Substitutions in a minibinder against an Ekhidna YceI family protein

A loop phenylalanine, lying beside a methionine and touched by both binder helices, was the most distinctive residue of the site on the target, a YceI family protein from Ekhidna sp. All structures and binding effects described here were inferred by computation, not observed.

Target sequence: MALYIRVVLLLFITNSAYAQLHFHPERSSMKITGTSSLHDWEMTVNEFNVTGVITHTQVQNLKATIKAKSMESGKSIMDDKAYDAVQADDYPEIIFSAKTLQISGNSIVGKGNLVIGGESRVIDLDAVIVKSGTEMQIQGKVPLKMSDFNITPPTAMFGTLKTGDEVVIHYDIFLTK

Starting binder, 63 residues: QNLSEDEQKQKEKYEKIISEGLPKLSEAFKKNKGSGGFSDEEEMSMMELAETMVEYYEKFGNQ

Structure prediction before any mutation:
């Protein structure tokens, strides 16, 4: 009797609550920024999705999916160059996945795979939980180099405008548990 | 006009890009004289240069 009660209580104590994340696309945003020989540039990601499972200490099976042709700069020529650069016709989605990320205080940290144009690279994720509770707000940045994904930075204007190799993905994500 | 240090640097970047692009635009017109058309890449570059020239004028023209 007493041993079964202790084992049952131990199972309850060690049983982490799992919650499927509910992503709120209309409240969330994602932007991509970079440089060029003329000015800094920005694209808004208008269509992306986030799925995963959360516990007190971890985010599990995180998947973020970006529709490549939803990236918009306000200039259709720039958008078309970005789509060609990531080979959006052959690889319509940019995908980040992580099996496990650690939650420590207001930080979500770990490694995951980012796939752009069919090239996969392990990247570090270091996100900040800016709001928690029933609803979560999570912000962060992913600095990366186009060349790490075998992407040649686009040029424009007869090759006189050159874009920088470094880009930063900015995210501000709203989720409920 | 009284441009900030950052605005003067931006003006110079526009001027550099336009001054490099205009000869290439001229070469594209000469190459296609009597040939009937520009490539898609040439058309894209021509539109990009034109938009940049309009931006330059709007930011720094008549100031």
């Amino acid at each position: 009797m007493a041993l079964y009660i202790r084992v049952v209580l131990l199972l309850f104590i060690t049983n982490s609550a799992y919650a499927q994340l509910h992503f709120h696309p209309e409240r969330s945003s994602m932007k991509i920024t970079g440089t060029s020989s003329l000015h800094d540039w920005e694209m808004t990601v208008n269509e992306f999705n986030v799925t995963g499972v959360i516990t007190h200490t971890q985010v599990q099976n995180l998947k973020a999916t970006i529709k490549a042709k939803s990236m918009e700069s306000g200039k259709s020529i720039m958008d078309d160059k970005a789509y060609d650069a990531v080979q959006a016709d052959d690889y319509p989605e940019i995908i980040f996945s992580a099996k496990t990320l650690q939650i420590s205080g207001n930080s979500i940290v770990g490694k995951g795979n980012l796939v752009i144009g069919g090239e996969s690279r392990v990247i570090d994720l270091d996100a900040v939980i800016v709001k928690s509770g029933t609803e979560m707000q999570i912000q962060g940045k992913v600095p990366l180099k186009m060349s790490d994904f075998n992407i040649t930075p686009p040029t424009a204007m007869f090759g006189t405008l050159k874009t920088g190799d470094e880009v930063v993905i900015h995210y501000d994500i709203f989720l409920t548990k | 006009q009284n441009l900030s240090e950052d605005e003067q640097k931006q003006k110079e970047k526009y001027e550099k890009i336009i001054s490099e692009g205009l000869p290439k635009l001229s070469e594209a017109f000469k190459k296609n004289k009597g040939s009937g058309g520009f490539s898609d890449e040439e058309e894209m570059s021509m539109m990009e240069l034109a938009e940049t020239m309009v931006e330059y004028y709007e930011k720094f023209g008549n100031q």

Binder residues K24, L25 and S45 lay against target F158, while I17, S45, L49 and T52 gathered around target M157. Q10, S45 and E48 hydrogen-bonded to the target backbone, and E48 and E55 paired with target K81 and K75, respectively. Residues belong to the binder unless labelled as the target's. Each design was made from, and compared with, the best so far, called the incumbent.

Design 1. I17V+E42R+E48K shortened an isoleucine touching target M157 and L161 and reversed two charges. E42 had grazed target F158, and E48 had engaged target I77, K81, A156 and the M157 backbone. Predicted binding was far weaker, and no reliable pose emerged. Lysine probably repelled target K81, though the other substitutions may have contributed.

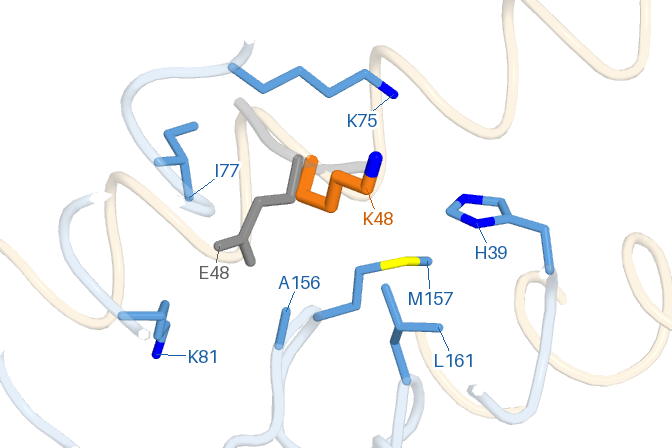
E48K near target I77, K81, A156 and M157, with the old side chain gray, the new one orange and target residues blue. Here and below, any dashes link polar atoms that lie close in one sampled model; a bond that most other predictions lack is treated as absent in the text.

Design 2. Q10D+Y14F+L25Y altered the first helix, where Q10 hydrogen-bonded to the backbone of target L38, Y14 leaned on that leucine and L25 met target F158. The design was less likely to bind, by the model. F14 reached target L38 and H39, and Y25 kept the leucine's contact, but D10 lost the hydrogen bond, perhaps because aspartate was too short.

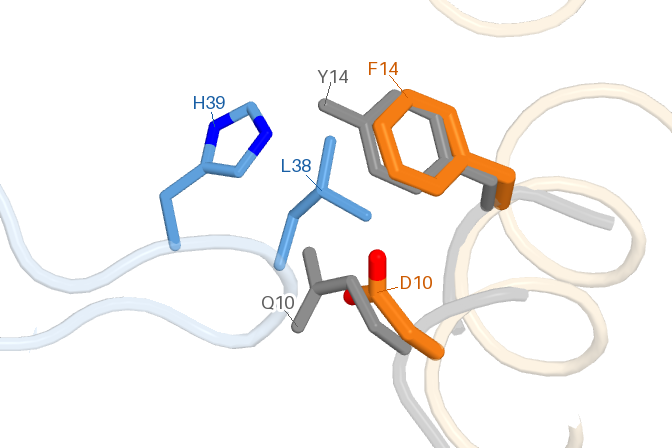
Y14F and Q10D beside target L38 and H39.

Design 3. I17Y+E42M put an aromatic ring where isoleucine met target M157 and L161, and removed a charge at the edge of target F158. Predicted binding weakened. The binder could not be placed with confidence, so contacts could not show which substitution was responsible.

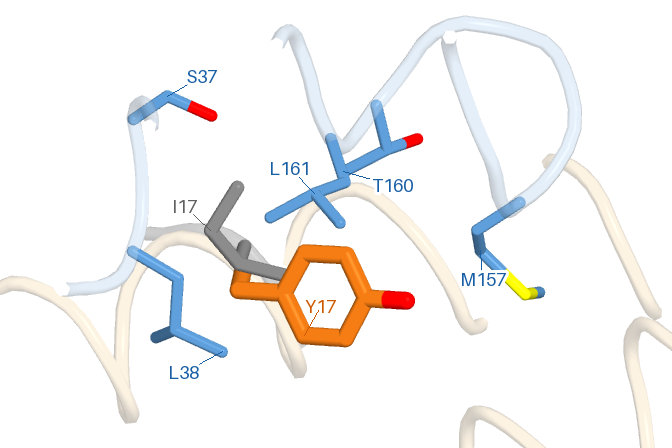
I17Y with target S37, L38, M157, T160 and L161.

Design 4. K24V+M44W replaced a lysine lying along target F158 and T160 and a methionine resting on target I77. By the model, binding became much less likely, with no dependable pose. Valine may have lacked the reach of lysine's long aliphatic stem, or rigid tryptophan may have crowded a space that suited flexible methionine.

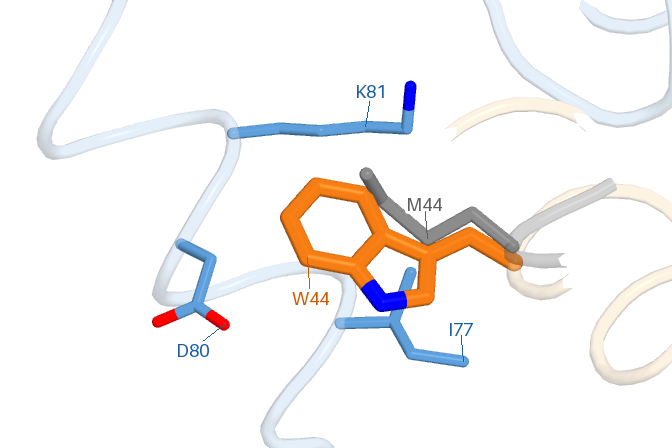
M44W near target I77, D80 and K81.

Design 5. In Y14E+M46W, the outgoing tyrosine had covered target L38, and the methionine had only brushed target F158. Predicted binding was weaker and the pose uncertain. A carboxylate against leucine and extra bulk near phenylalanine were both plausible costs.

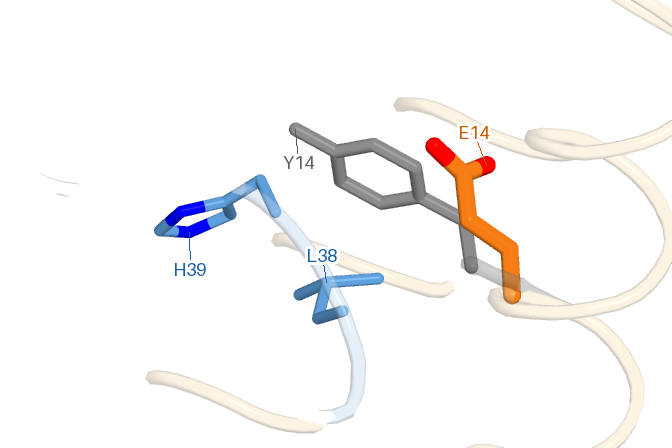
Y14E beside target L38 and H39.

Design 6. I17K+E41P+E51A changed the isoleucine against target M157 and L161, a glutamate without lasting contact, and another just within reach of target K75. This design was far less likely to bind, by the model, and had no trustworthy pose. Charge among hydrophobic residues may have been costly, as may proline in the second helix.

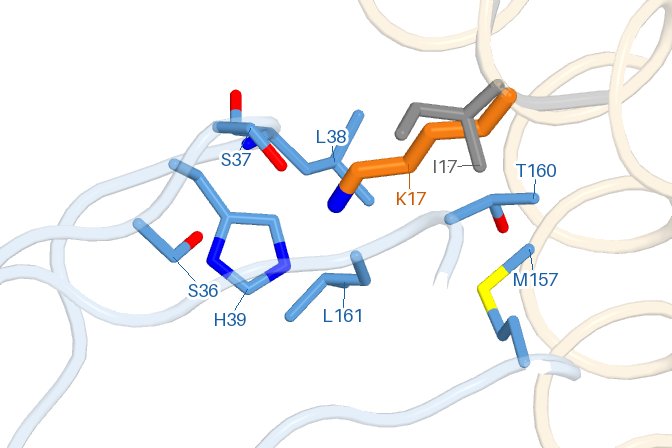
I17K laid onto the incumbent's pose, near target L38, M157, T160 and L161.

Design 7. I17Y+M44I+M46A replaced the isoleucine touching target M157 and L161, the methionine on target I77 and the methionine skimming target F158. Predicted binding was stronger, and this became the incumbent. Y17 spanned target S37, L38, T160 and L161, while I44 and A46 made only glancing contacts. The ring may have helped by bridging two target loops, but it had also appeared in the weaker design 3, so the accompanying substitutions evidently mattered.

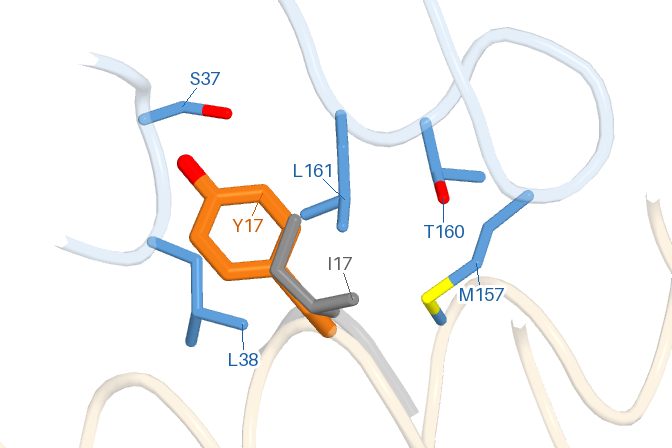
I17Y among target S37, L38, M157, T160 and L161.

Design 8. G36A+E43K changed a loop glycine and a second-helix glutamate, neither in sustained contact with the target. The model made this design more likely to bind, and both substitutions were carried forward. Neither new residue engaged the target, so contacts did not explain the gain. A stiffer loop or altered surface charge was conceivable.

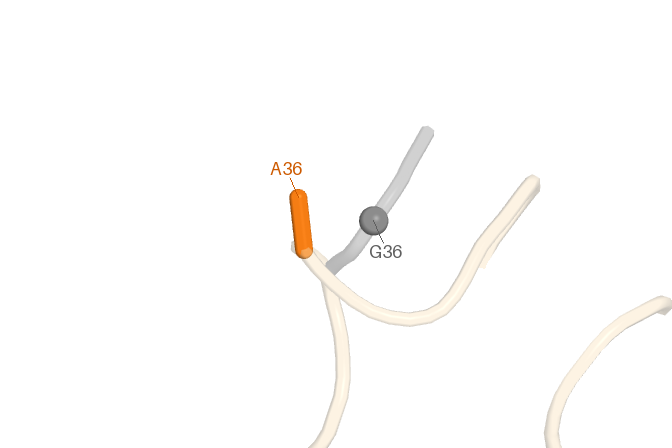
G36A, with no target residue close enough to draw.

Design 9. A28Q+E48D enlarged an alanine at the margin of target F158 and shortened the glutamate that paired with target K81 and hydrogen-bonded to target M157. Predicted binding fell sharply, leaving no reliable pose. Since aspartate kept the charge, reach may have mattered at position 48, although crowding by Q28 could not be excluded.

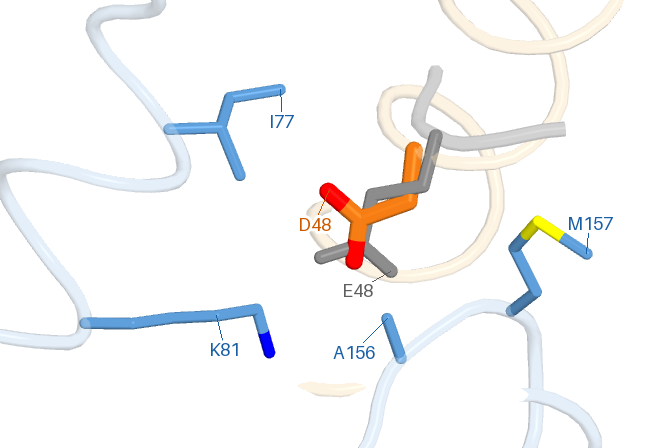
E48D with target I77, K81, A156 and M157.

Design 10. Y17L+G21S exchanged the tyrosine spanning target S37, L38, T160 and L161 and a glycine grazing target F158 and T160. Predicted binding was essentially unchanged, and the incumbent stayed. L17 kept those partners except target S37, and S21 hydrogen-bonded to target T160, while E48 lost its packing against target M157. Gains and losses may have cancelled.

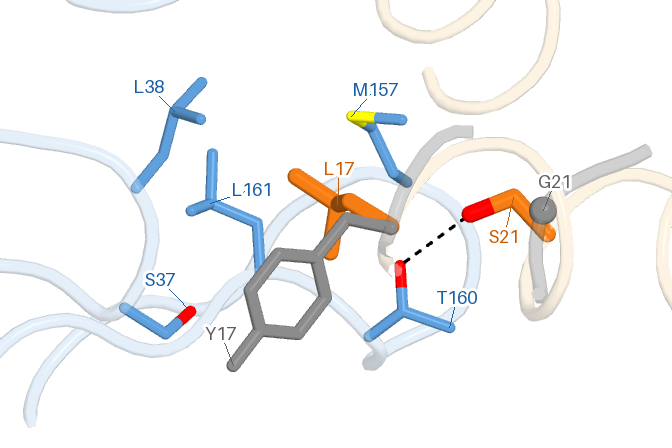
Y17L and G21S near target S37, L38, T160 and L161.

Design 11. Q10G+K13L+I44T replaced the glutamine bonded to the target L38 backbone, along with residues lightly touching target S37 and L38 (K13) and target I77 and K81 (I44). Binding was less likely, by the model. L13 and T44 kept the faint contacts, but G10 had no steady partner. As in design 2, the missing hydrogen bond was a likely cause, and glycine may also have loosened the helix.

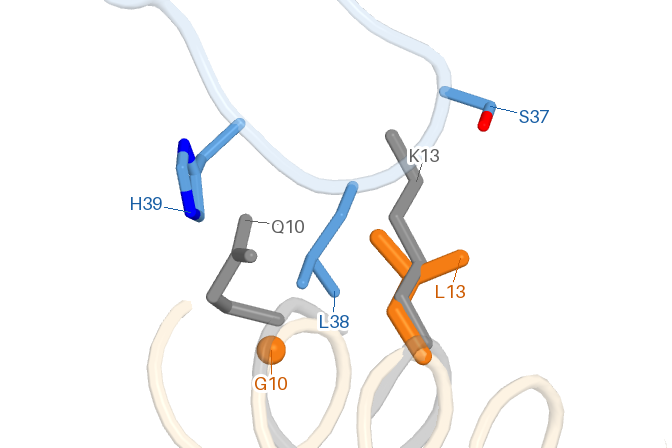
K13L and Q10G beside target S37, L38 and H39.

Design 12. Q10V+S45M+E48Q changed the residues that hydrogen-bonded to the backbone at target L38, F158 and M157, respectively. Much weaker binding was predicted, and the pose was unresolved. Valine and methionine presumably could not replace those bonds, and neutral glutamine could not form a salt bridge with target K81. The individual costs could not be separated.

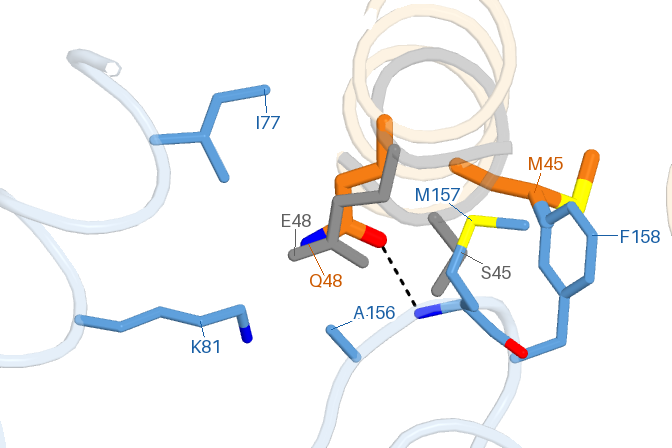
E48Q and S45M with target K81, A156, M157 and F158.

Design 13. In E20A+G21A+Y57R, E20 had brushed target T160, G21 had brushed target F158 and T160, and Y57 had lacked a steady partner. The result was more likely to bind, by the model, and became the incumbent. A21 now nestled against target M157, while A20 stayed marginal and R57 remained off the interface. The added methyl may have filled a small gap, and both alanines may have steadied the helix, but no substitution was tested alone.

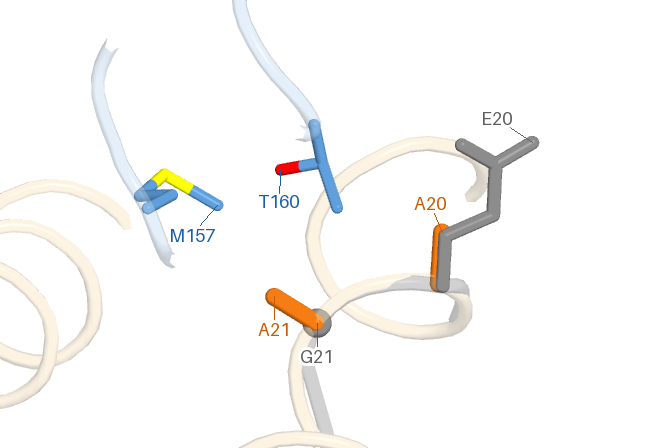
G21A and E20A beside target M157 and T160.

Design 14. K33G+T52V+K59L replaced two lysines away from the interface and a threonine resting on target M157. Predicted binding held about level, and nothing was carried forward. V52, similar to threonine in shape but nonpolar, touched target L38 as well as M157, without evident benefit.

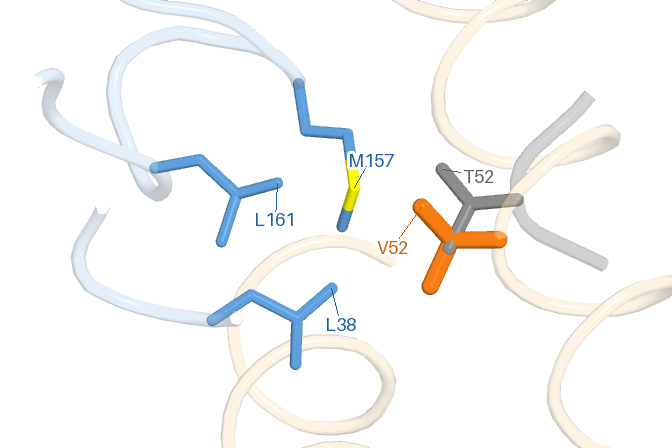
T52V with target L38, M157 and L161.

Design 15. A20I+L25M+S45I altered an alanine near target T160, a leucine on target F158, and the serine that touched target M157 and bonded to the target F158 backbone. Predicted binding was far weaker. I20 stayed marginal, and M25 and I45 both met target F158, but I45 lost the hydrogen bond and the methionine contact. Elsewhere, K24 left target T160, K13 settled against target L38, and Y17 hydrogen-bonded to target S37. Losing the small, polar serine probably outweighed those gains.

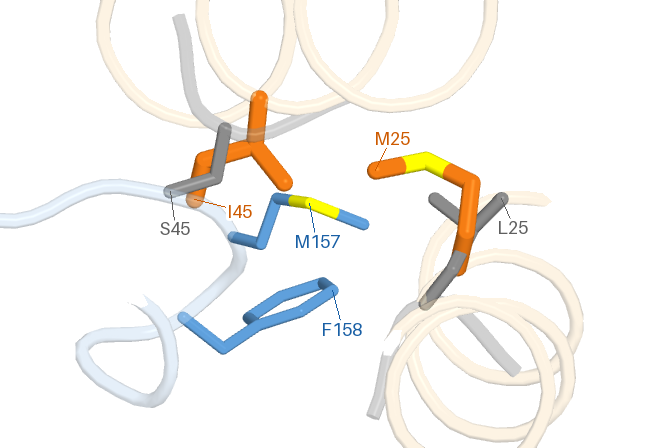
S45I and L25M beside target M157 and F158.

Design 16. S45I+E48R+T52A changed the second-helix face against target M157, where S45 also bonded to target F158 and E48 paired with target K81. The model rated binding far less likely and gave no convincing pose. Likely reasons included lost backbone hydrogen bonds, arginine facing a lysine, and thinner cover for the target methionine.

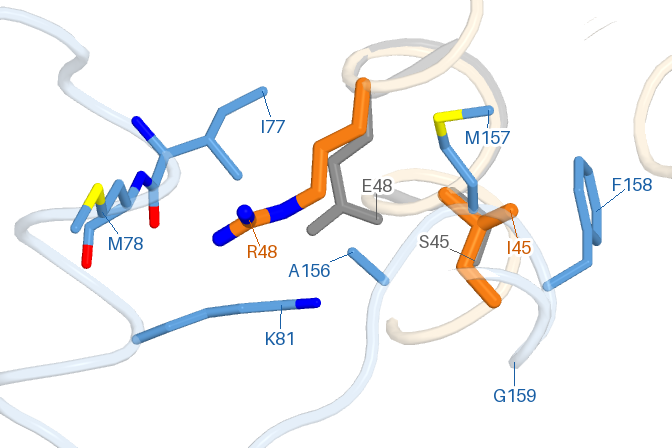
E48R and S45I laid onto the incumbent's pose, near target I77, K81, M157 and F158.

Design 17. Y17H+A21L+E48L replaced the tyrosine on target S37, T160 and L161, the alanine on target M157, and the glutamate linking target K81 to the M157 backbone. Predicted binding dropped steeply, and placement was uncertain. Leucine could reproduce neither polar interaction of E48, and it may have been too large at position 21.

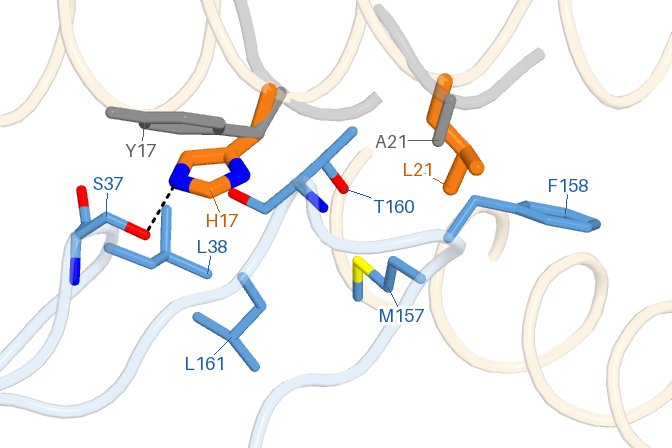
Y17H and A21L among target S37, M157, T160 and L161.

Design 18. N2P+T52V changed an asparagine without lasting target contact and the threonine against target M157. By the model, the design was about as likely to bind as the incumbent, which was retained. V52 again added target L38 to its partners, suggesting, with design 14, that either side chain suited this position.

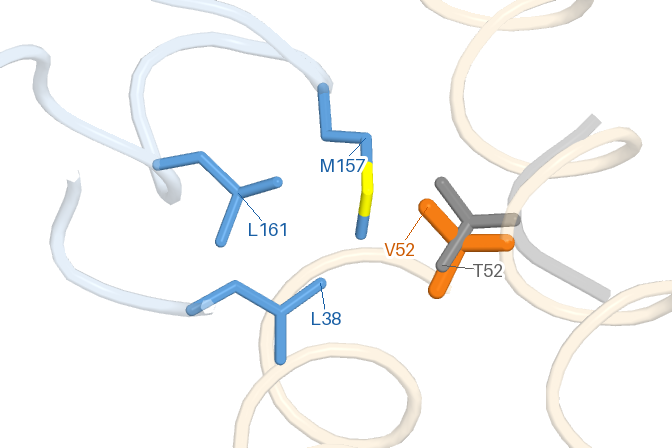
T52V near target L38, M157 and L161.

Design 19. S4T+N32H altered a loop serine and a first-helix asparagine, neither steadily touching the target. Predicted binding showed no clear change, and the incumbent stood. The new residues also stayed off the interface, the probable reason they mattered little.

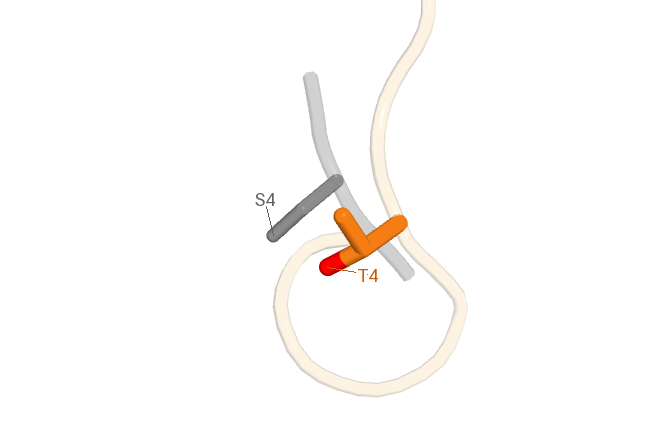
S4T, with no target residue near enough to be shown.

The best overall was design 13, which carried I17Y+E20A+G21A+G36A+E43K+M44I+M46A+Y57R. Its predicted binding was far stronger than that of the starting binder, and its interface was modelled with confidence.

Final sequence: QNLSEDEQKQKEKYEKYISAALPKLSEAFKKNKGSAGFSDEEKISAMELAETMVEYREKFGNQ

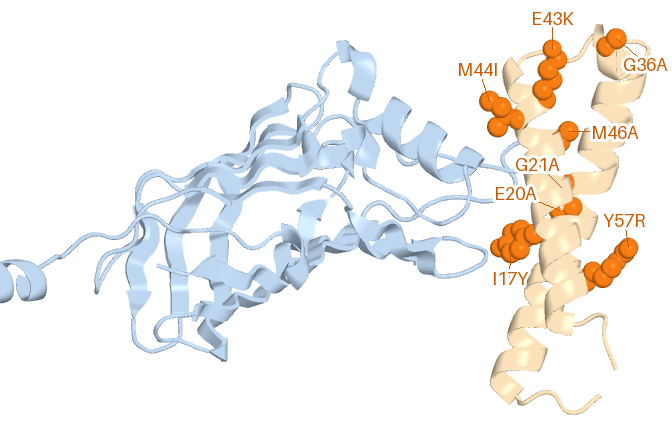
The final complex, with the target pale blue, the binder pale orange and side chains that differ from the start as orange spheres.

The predictions favored a binder that enclosed target M157 and F158 with close packing and anchored their backbone with polar side chains. A21, S45, L49 and T52 surrounded the methionine, while K24, L25, E42 and S45 lined the phenylalanine. The clearest preferences were for a small hydrogen-bonding serine at 45 and a glutamate at 48, long enough to reach both target K81 and the M157 backbone. Every design that changed either had far weaker predicted binding, although each carried other substitutions too.

Around that core, the predictions favored glutamine at 10 for the target L38 backbone, a large uncharged residue such as tyrosine or leucine at 17, a small one at 21, and threonine or valine at 52. Y14 covered target L38, while M47 on target I77 and E55 opposite target K75 were never varied. Subject to the same doubt over combined substitutions, the predictions argued against positive charge at 17 or 48, an acid at 14, a short side chain at 24, and bulk at 21, 44, 45 or 46. Extra nonpolar contacts did not reliably strengthen predicted binding, and they did not rescue designs that had lost a hydrogen bond to the target backbone.